Designing a nanobody against an archaeal L7Ae-family protein

A protein surface that mixes hydrocarbon side chains, charged groups and exposed backbone sets a binder a chemical problem: it must displace water from the nonpolar parts without leaving the polar ones buried and unpaired. The site considered here is such a surface, on a ribosomal L7Ae/L30e/S12e/Gadd45 family protein from a DPANN group archaeon. The binder is a nanobody of 117 residues.

Target sequence: MIFADELKNLQRASKEQNIIIGSKYIKKSLLAKEIDSVFVSKNFYHQKTSLANLLISAGVKINATEMTNFELANHCRKTFPVSIVAVKSQKQ

Starting nanobody: QVQLQESGGGLVQPGGSLRLSCAASGSSVRYNNVGWYRQAPGKQREPVAISYLGGRPKYAEPVKGRFTISRDNAQNKVYLQMNSLKPEDTAVYYCWLFDLLTFESSWGQGTQVTVSS

The predicted pose of the binder on its target:
Amino acid sequence: MIFADELKNLQRASKEQNIIIGSKYIKKSLLAKEIDSVFVSKNFYHQKTSLANLLISAGVKINATEMTNFELANHCRKTFPVSIVAVKSQKQ
Amino acid sequence: QVQLQESGGGLVQPGGSLRLSCAASGSSVRYNNVGWYRQAPGKQREPVAISYLGGRPKYAEPVKGRFTISRDNAQNKVYLQMNSLKPEDTAVYYCWLFDLLTFESSWGQGTQVTVSS
């Protein structure tokens, strides 16, 4: 479980269509400096080395939710499993 | 393989202090997110304090101003200084490490904290 205000920020970003789902799209948006933070599900295993290094060097906050990918999907208003989701930054 | 070992729990009177310690092996405190969770009888495990890599620590509202998380990167340890303890703080406290390279959570076995007269 994560802090309630962190979860609320994810839910708000989802309602505003201000999220990015999927490691490919997150990596692309990270290189464009469009990422504020990411949220990962429990056992987010398949994409850990390359994306993790990029997120760390960019200083992106990584929220470990301890949720299943189905639980995380529910908070993103998605009907498919979500293992990683990013909140987009307001940079112009 | 990541292993976390908590210590420092015990029985303390209301208003007292305890310092919890967590020794990590198989992963680095310096380069990861670390924290403390707690679970009281009949309740779900909840976050107490999290130290994000490169960020400020975050605390649960009931413990703000009373609890302080810290790291000792050289000794690979995480601490929780618990001051002004209340009976409501009675729980099993778990050390947590989130490995930012593997994206895996690791948990300690827990240490009991009991705040009672």
């Amino acid at each position: 479980m994560i802090f309630a205000d962190e979860l609320k920020n994810l839910q708000r970003a989802s309602k505003e269509q201000n999220i990015i789902i999927g490691s490919k799209y997150i990596k692309k948006s990270l290189l464009a400096k469009e990422i504020d933070s990411v949220f990962v599900s429990k056992n987010f295993y398949h994409q850990k080395t390359s994306l993790a290094n990029l997120l760390i060097s960019a200083g992106v906050k990584i929220n470990a939710t301890e949720m299943t990918n189905f639980e995380l999907a529910n908070h993103c208003r998605k009907t498919f499993p979500v293992s990683i989701v990013a909140v987009k930054s307001q940079k112009q | 393989q990541v292993q976390l070992q908590e210590s420092g729990g015990g029985l303390v009177q209301p208003g007292g202090s305890l310092r919890l310690s967590c020794a990590a092996s198989g992963s680095s405190v310096r380069y990861n997110n670390v924290g403390w969770y707690r679970q009281a009888p009949g309740k779900q495990r909840e976050p107490v304090a999290i130290s994000y890599l490169g960020g400020r620590p975050k605390y649960a509202e009931p413990v703000k101003g009373r609890f302080t998380i810290s790291r000792d990167n050289a000794q690979n340890k995480v601490y929780l200084q618990m001051n002004s303890l209340k009976p409501e703080d009675t729980a099993v406290y778990y050390c947590w490490l989130f490995d930012l390279l593997t994206f895996e959570s690791s948990w300690g076995q827990g240490t009991q904290v009991t705040v009672s007269s």

All structures and binding effects are computed predictions, and none has been measured. Numbering is sequential along each chain, not by an antibody scheme. Each mutant is built from and compared with the best design so far, called the reference, which is initially the starting nanobody.

(1) L100Y+T102N+F103L alters the binder's CDR3 loop, where L100 lies against target I56 and I62, T102 grazes target F44 and K48, and F103 covers target V40, F44 and A52. The predicted consequence for complex formation is a loss. No reliable binding geometry emerges, so a poorer fit to these nonpolar residues is only a conjecture.

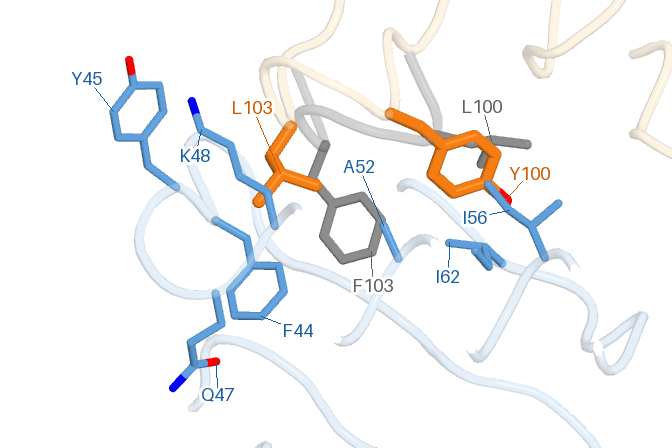
F103L and L100Y superposed on the reference, with old side chains gray, new ones orange and target residues, including F44, I56 and I62, blue. The close-ups each come from a single predicted structure, whose polar contacts are dashed; the description keeps to bonds found in a majority of the models.

(2) Y59P+L101Y+F103V replaces F103 together with two peripheral residues: CDR2 Y59, which brushes target F3, and CDR3 L101, which skims the target around A52, N53 and I56. This binder is predicted to be a weaker hit than the reference. Its placement is uncertain; valine may be too short to replace the ring, or proline may distort CDR2.

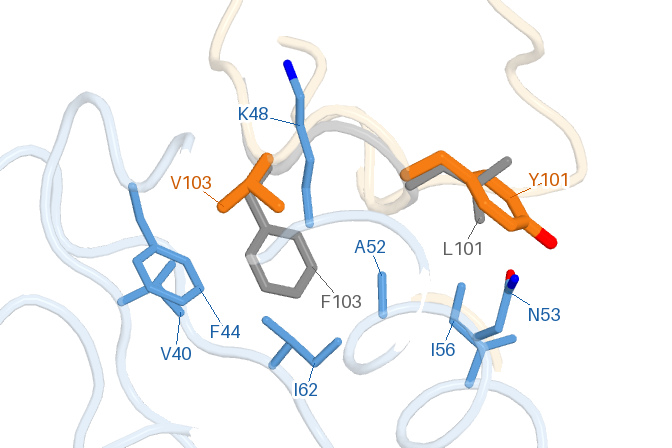
F103V and L101Y superposed on the reference near target V40, F44, A52 and N53.

(3) G54R+F103Y gives a side chain to a CDR2 glycine with no stable target contact and adds a hydroxyl to the ring over target V40, F44 and A52. The complex is expected to form far more readily, and this mutant becomes the reference. R54 hydrogen-bonds to the backbone of target I56, Y103 additionally reaches target I62, and binder L101 settles against target I56. Arginine's long reach to exposed backbone plausibly helps, although the two edits cannot be separated.

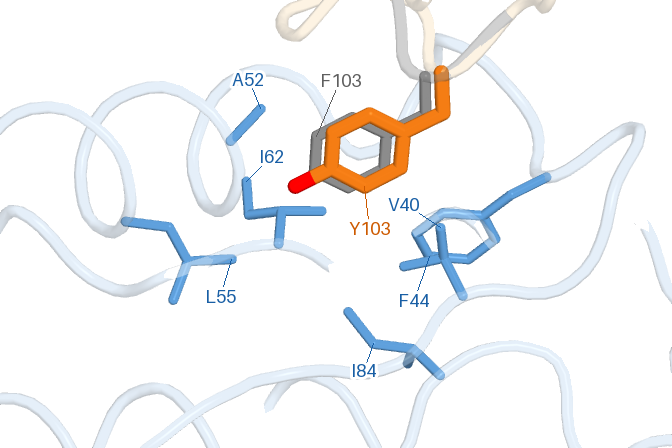
F103Y among target V40, F44, A52 and I62.

(4) I50T+Y52F+Y103A changes CDR2 residues I50 and Y52, which rest on target F3 and K61 respectively, and removes the ring beside target V40, F44, A52 and I62. The variant is predicted to bind far worse. No dependable complex is obtained, perhaps because nonpolar surface is withdrawn from two parts of the interface at once.

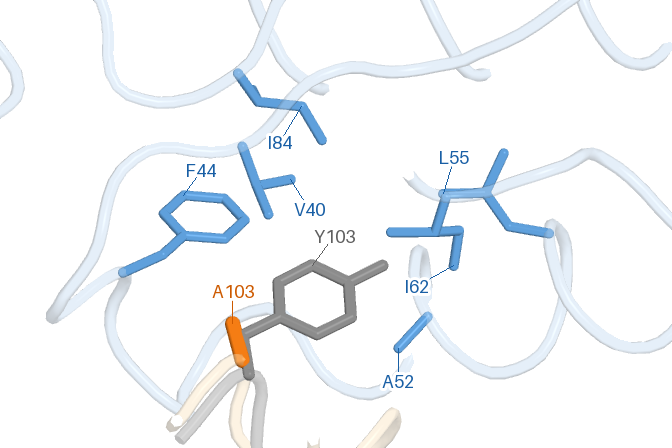
Y103A superposed on the reference near target V40, F44, A52 and I62.

(5) N33Q+Y103F lengthens the CDR1 amide that hydrogen-bonds to the backbone of target I62 and removes the hydroxyl from the ring on target V40 and F44. On this prediction binding becomes stronger, and both edits are carried forward. Q33 keeps the bond and also presses against target I62, while F103 exchanges target A52 and I62 for H46 and L55. Binder L53 now meets target I56, and R54 shifts its bonding to the backbone of target S57 and A58, although binder A60 and W96 lose contacts. The gain may reflect this broader resettling.

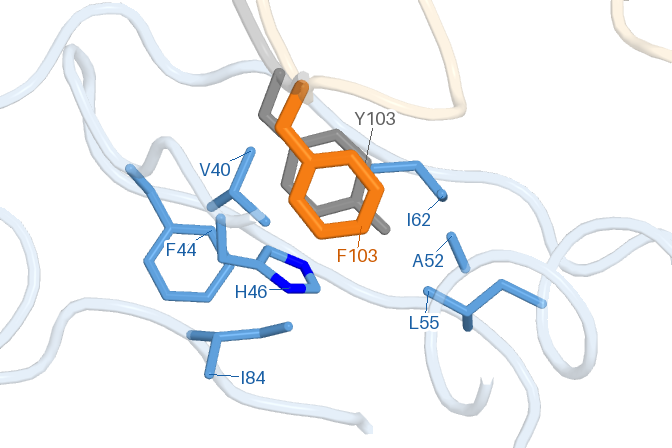
Y103F among target V40, F44, H46 and L55.

(6) L53I+F98M+F103Y alters CDR2 L53 on target I56, CDR3 F98 on target I62 and A64, and F103 on target V40, F44, H46 and L55. Against the reference, it loses heavily on predicted affinity, and its bound arrangement is unresolved. Since Y103 is accommodated in mutant 3, suspicion falls more on the altered branching at 53 or the lost ring at 98.

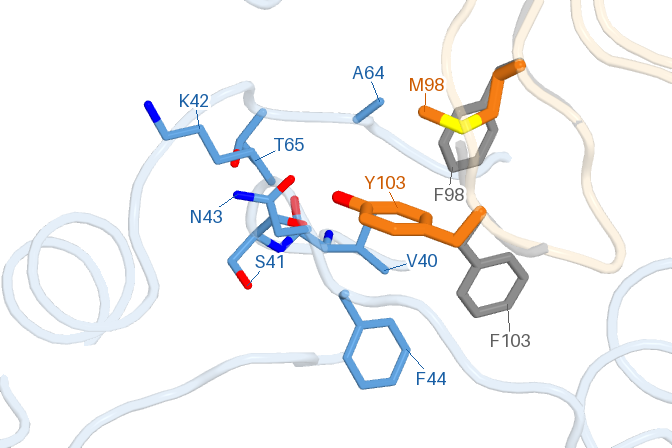
F103Y and F98M superposed on the reference near target V40, F44 and A64.

(7) R54T+K58Y removes two positive charges from CDR2. R54 bonds to the backbone of target S57 and A58, while binder K58 lies against target F3 and forms salt bridges with target D5 and E6. The computed effect on complex formation is a large loss. The new contacts cannot be trusted, but threonine lacks arginine's reach and tyrosine cannot form salt bridges, either of which could matter.

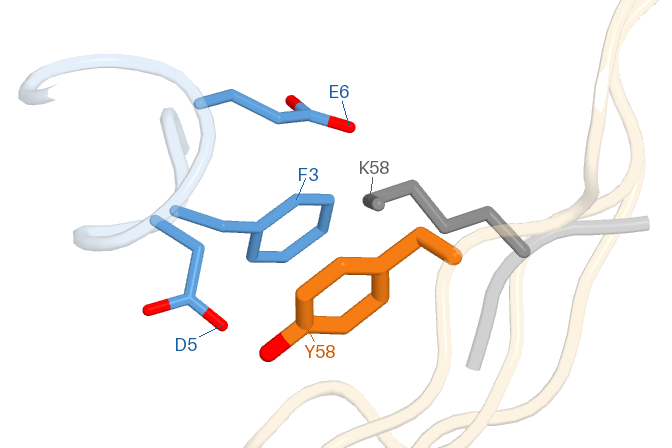
K58Y beside target F3, D5 and E6.

(8) Q33L+Y59F replaces the amide bonded to the backbone of target I62 and strips the hydroxyl from a residue at the fringe of target F3. The resulting binder is modelled as a far weaker hit. L33 still touches target I62 but its side chain cannot hydrogen-bond; binder R54 also loses its backbone bonds, and F98 leaves target I62. New contacts from binder W96 to target A64 and E66 do not compensate. The missing amide seems the likelier cause.

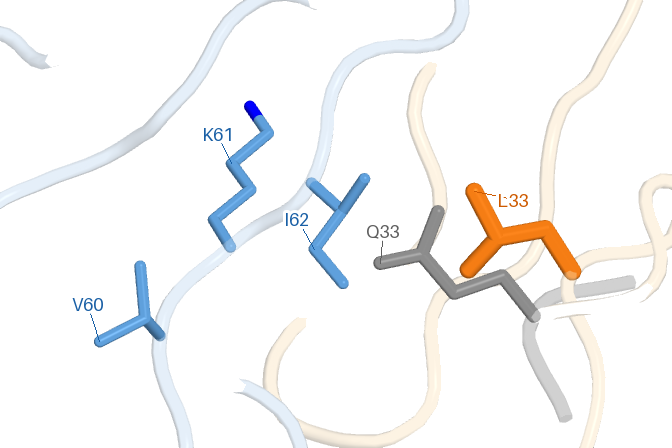
Q33L beside target V60, K61 and I62.

(9) L53A+F98I shrinks the side chain on target I56 and replaces the ring over target I62 and A64. The complex is expected to form far less readily, and no convincing orientation is found. As in mutant 6, positions 53 and 98 change together, suggesting that shape matters beyond simple hydrophobicity at one or both.

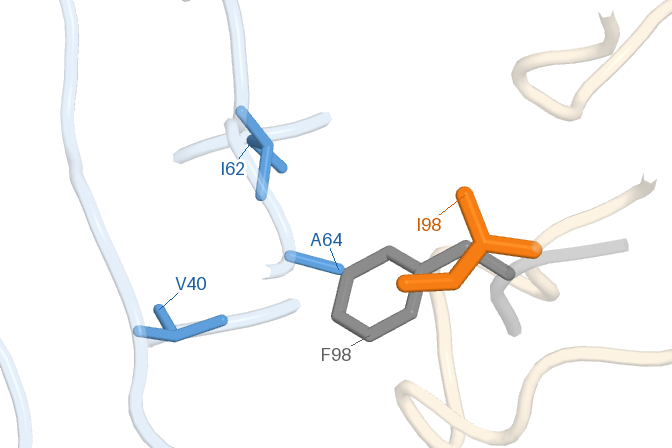
F98I beside target V40, I62 and A64.

(10) K58R+F103L+E104G changes the lysine paired with target D5 and E6, the ring on target V40, F44, H46 and L55, and a CDR3 glutamate against target Y45. The variant is predicted to bind worse. R58 retains both salt bridges but approaches the like charge of target K61, L103 keeps only target F44 and L55, and G104 makes no lasting contact. Repulsion and thinner packing may both contribute.

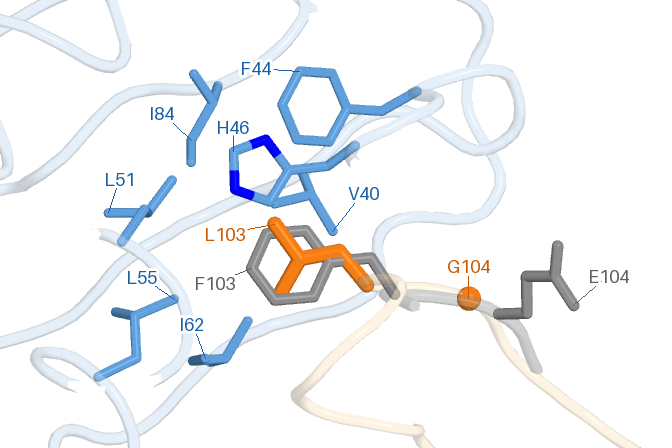
F103L and E104G near target V40, F44, H46 and L55.

(11) K58A+L100A truncates the partner of target D5 and E6 and the leucine spanning target I56 and I62. On this prediction, binding would be weaker. Binder A58 touches only target F3, A100 touches only target I56, and binder E104 leaves target Y45. Lost charge pairing and reduced nonpolar burial are both plausible causes.

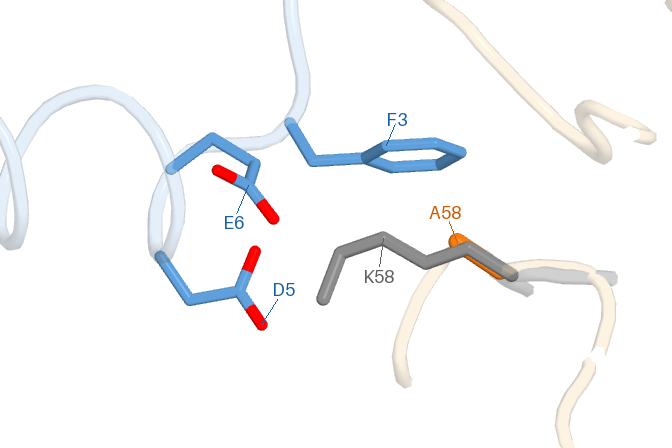
K58A beside target F3, D5 and E6.

(12) L100A+T102S+S105M edits three CDR3 residues: L100 on target I56 and I62, T102 on target Y45, and S105, hydrogen-bonded to target E66. Against the reference, the mutant loses by a wide margin on predicted affinity. S102 gains a backbone-to-backbone bond with target H46, but A100 misses target I62 and M105 forfeits the bond to E66. Framework Y37 and P47 also lose interactions with target M1 and I2, suggesting that the disturbance spreads beyond the loop.

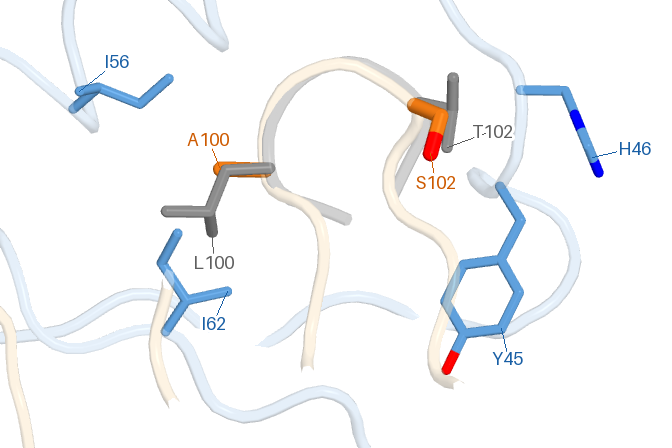
L100A and T102S near target Y45, H46, I56 and I62.

(13) L100F+L101I changes two neighbouring leucines that touch target I56, the first also reaching I62. The predicted consequence for complex formation is negligible, so the reference stands. F100 keeps both partners and adds target L55, whereas I101 leaves target I56 and only grazes H46 and A52. The gain and loss in packing may cancel.

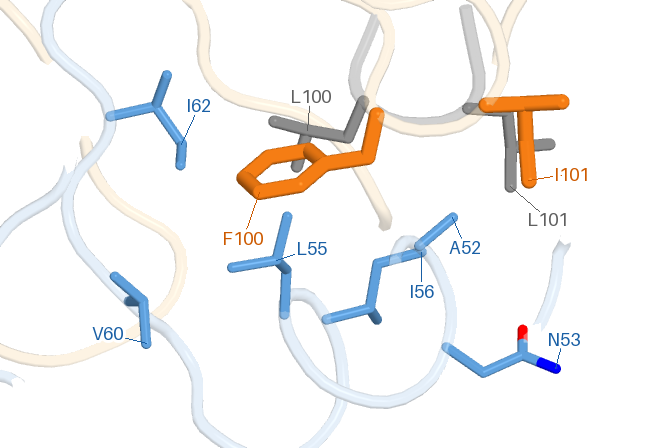
L100F and L101I near target A52, L55, I56 and I62.

(14) Y52W+K58W+F98L enlarges the ring on target K61, replaces the lysine at target D5 and E6, and removes the ring on target I62 and A64. This binder is computed to be a far weaker hit, with no well-defined placement. Crowding, lost salt bridges and poorer packing at 98 are all possible explanations.

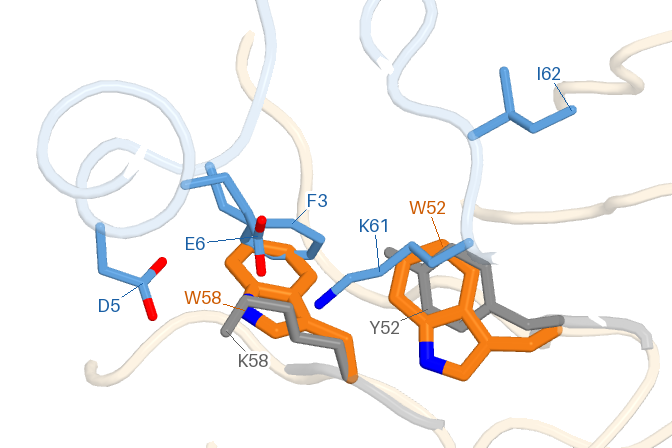
Y52W and K58W superposed on the reference near target F3, D5, E6 and K61.

(15) Y31T+L101R+F103Y alters a CDR1 tyrosine without a consistent partner, the leucine on target I56, and the ring on target V40, F44, H46 and L55. The complex is expected to form more readily, and all three edits enter the reference. R101 stays against target I56 and adds a hydrogen bond to target N53, Y103 retains target V40 and F44, and T31 remains uninvolved. Arginine, with its hydrocarbon stem and polar tip, offers the most evident explanation, though its effect is not isolated.

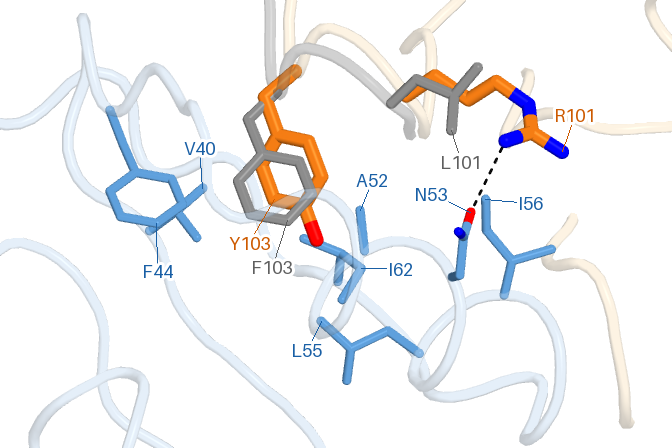
F103Y and L101R near target V40, F44, N53 and I56.

(16) R54Y+Y59K replaces the arginine now lying along target A58 and G59 and the tyrosine that brushes target F3. The variant is predicted to bind worse. Y54 reaches only target G59, and K59 remains peripheral. Despite some gains in CDR3, binder Y37 releases target M1 and Q33 loses its packing against target I62, so the cost may be partly indirect.

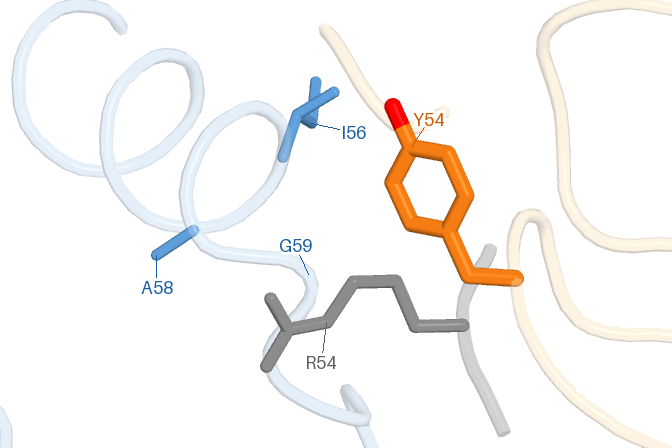
R54Y beside target I56, A58 and G59.

(17) K58Y+R101L replaces the lysine bridging target D5 and E6 and the arginine bonded to target N53. On this prediction, binding would be far weaker, and no credible complex is available to inspect. Because earlier references accommodate L101, and K58Y also appears in mutant 7, the tyrosine is the stronger suspect.

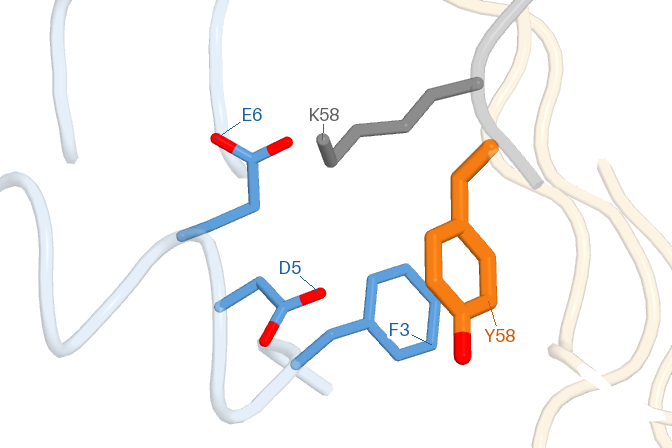
K58Y near target F3, D5 and E6.

(18) L53W+L100V enlarges one leucine on target I56 and shortens another that spans target I56 and I62. Against the reference, it loses heavily on predicted affinity. W53 adds target G59, but V100 falls short of target I62, binder Q33 loosens there too, and framework contacts around target M1 rearrange. Reduced coverage of target I62, or the bulk of tryptophan, may be responsible.

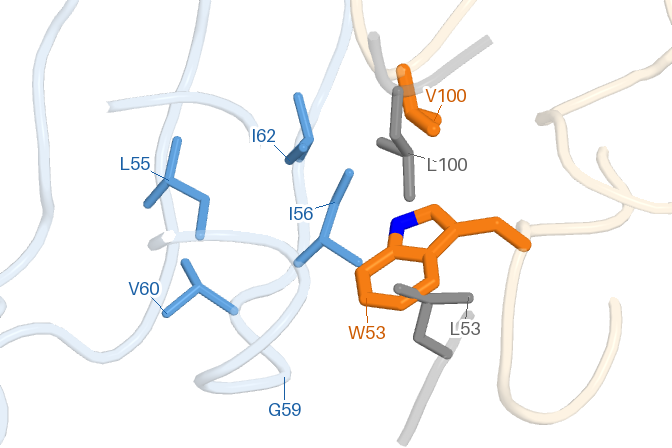
L100V and L53W near target I56, G59 and I62.

The best design overall is mutant 15, which differs from the start by Y31T+N33Q+G54R+L101R+F103Y. It is predicted to bind far better than the starting nanobody, and its interface is modelled with confidence.

Final nanobody: QVQLQESGGGLVQPGGSLRLSCAASGSSVRTNQVGWYRQAPGKQREPVAISYLRGRPKYAEPVKGRFTISRDNAQNKVYLQMNSLKPEDTAVYYCWLFDLRTYESSWGQGTQVTVSS

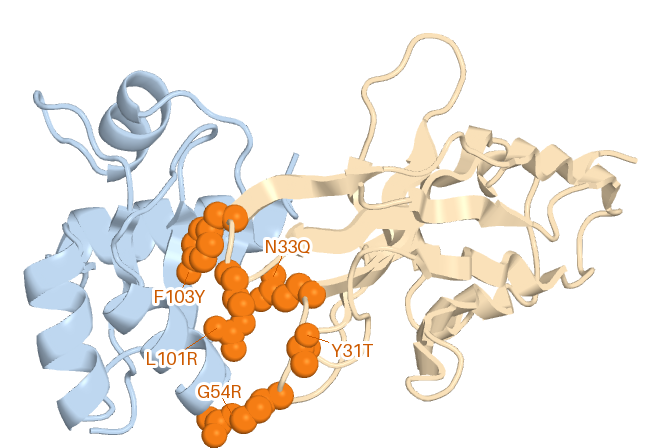
The final complex, with the target pale blue, the binder pale orange and side chains that differ from the start as orange spheres.

Every mutant combines edits, so preferences at single positions remain inferences. The predictions favor a well-filled nonpolar centre: phenylalanine at binder position 98 over target I62 and A64, leucine or possibly phenylalanine at 100 across target I56 and I62, leucine at 53 on target I56, and phenylalanine or tyrosine at 103 against target V40 and F44. Binder Y37, R45, P47, I50 and W107 cover the target's first three residues, while binder Y52 rests on target K61.

Around this centre, the predictions favor long polar side chains: glutamine at 33 for the backbone of target I62, arginine at 54 along target A58 and G59, lysine at 58 for target D5 and E6, and arginine at 101 for target N53. They weigh against removing the rings at 98 and 103, shortening 100, reshaping 53, making 33 nonpolar, or giving up the charge at 58, especially for a bulky aromatic side chain.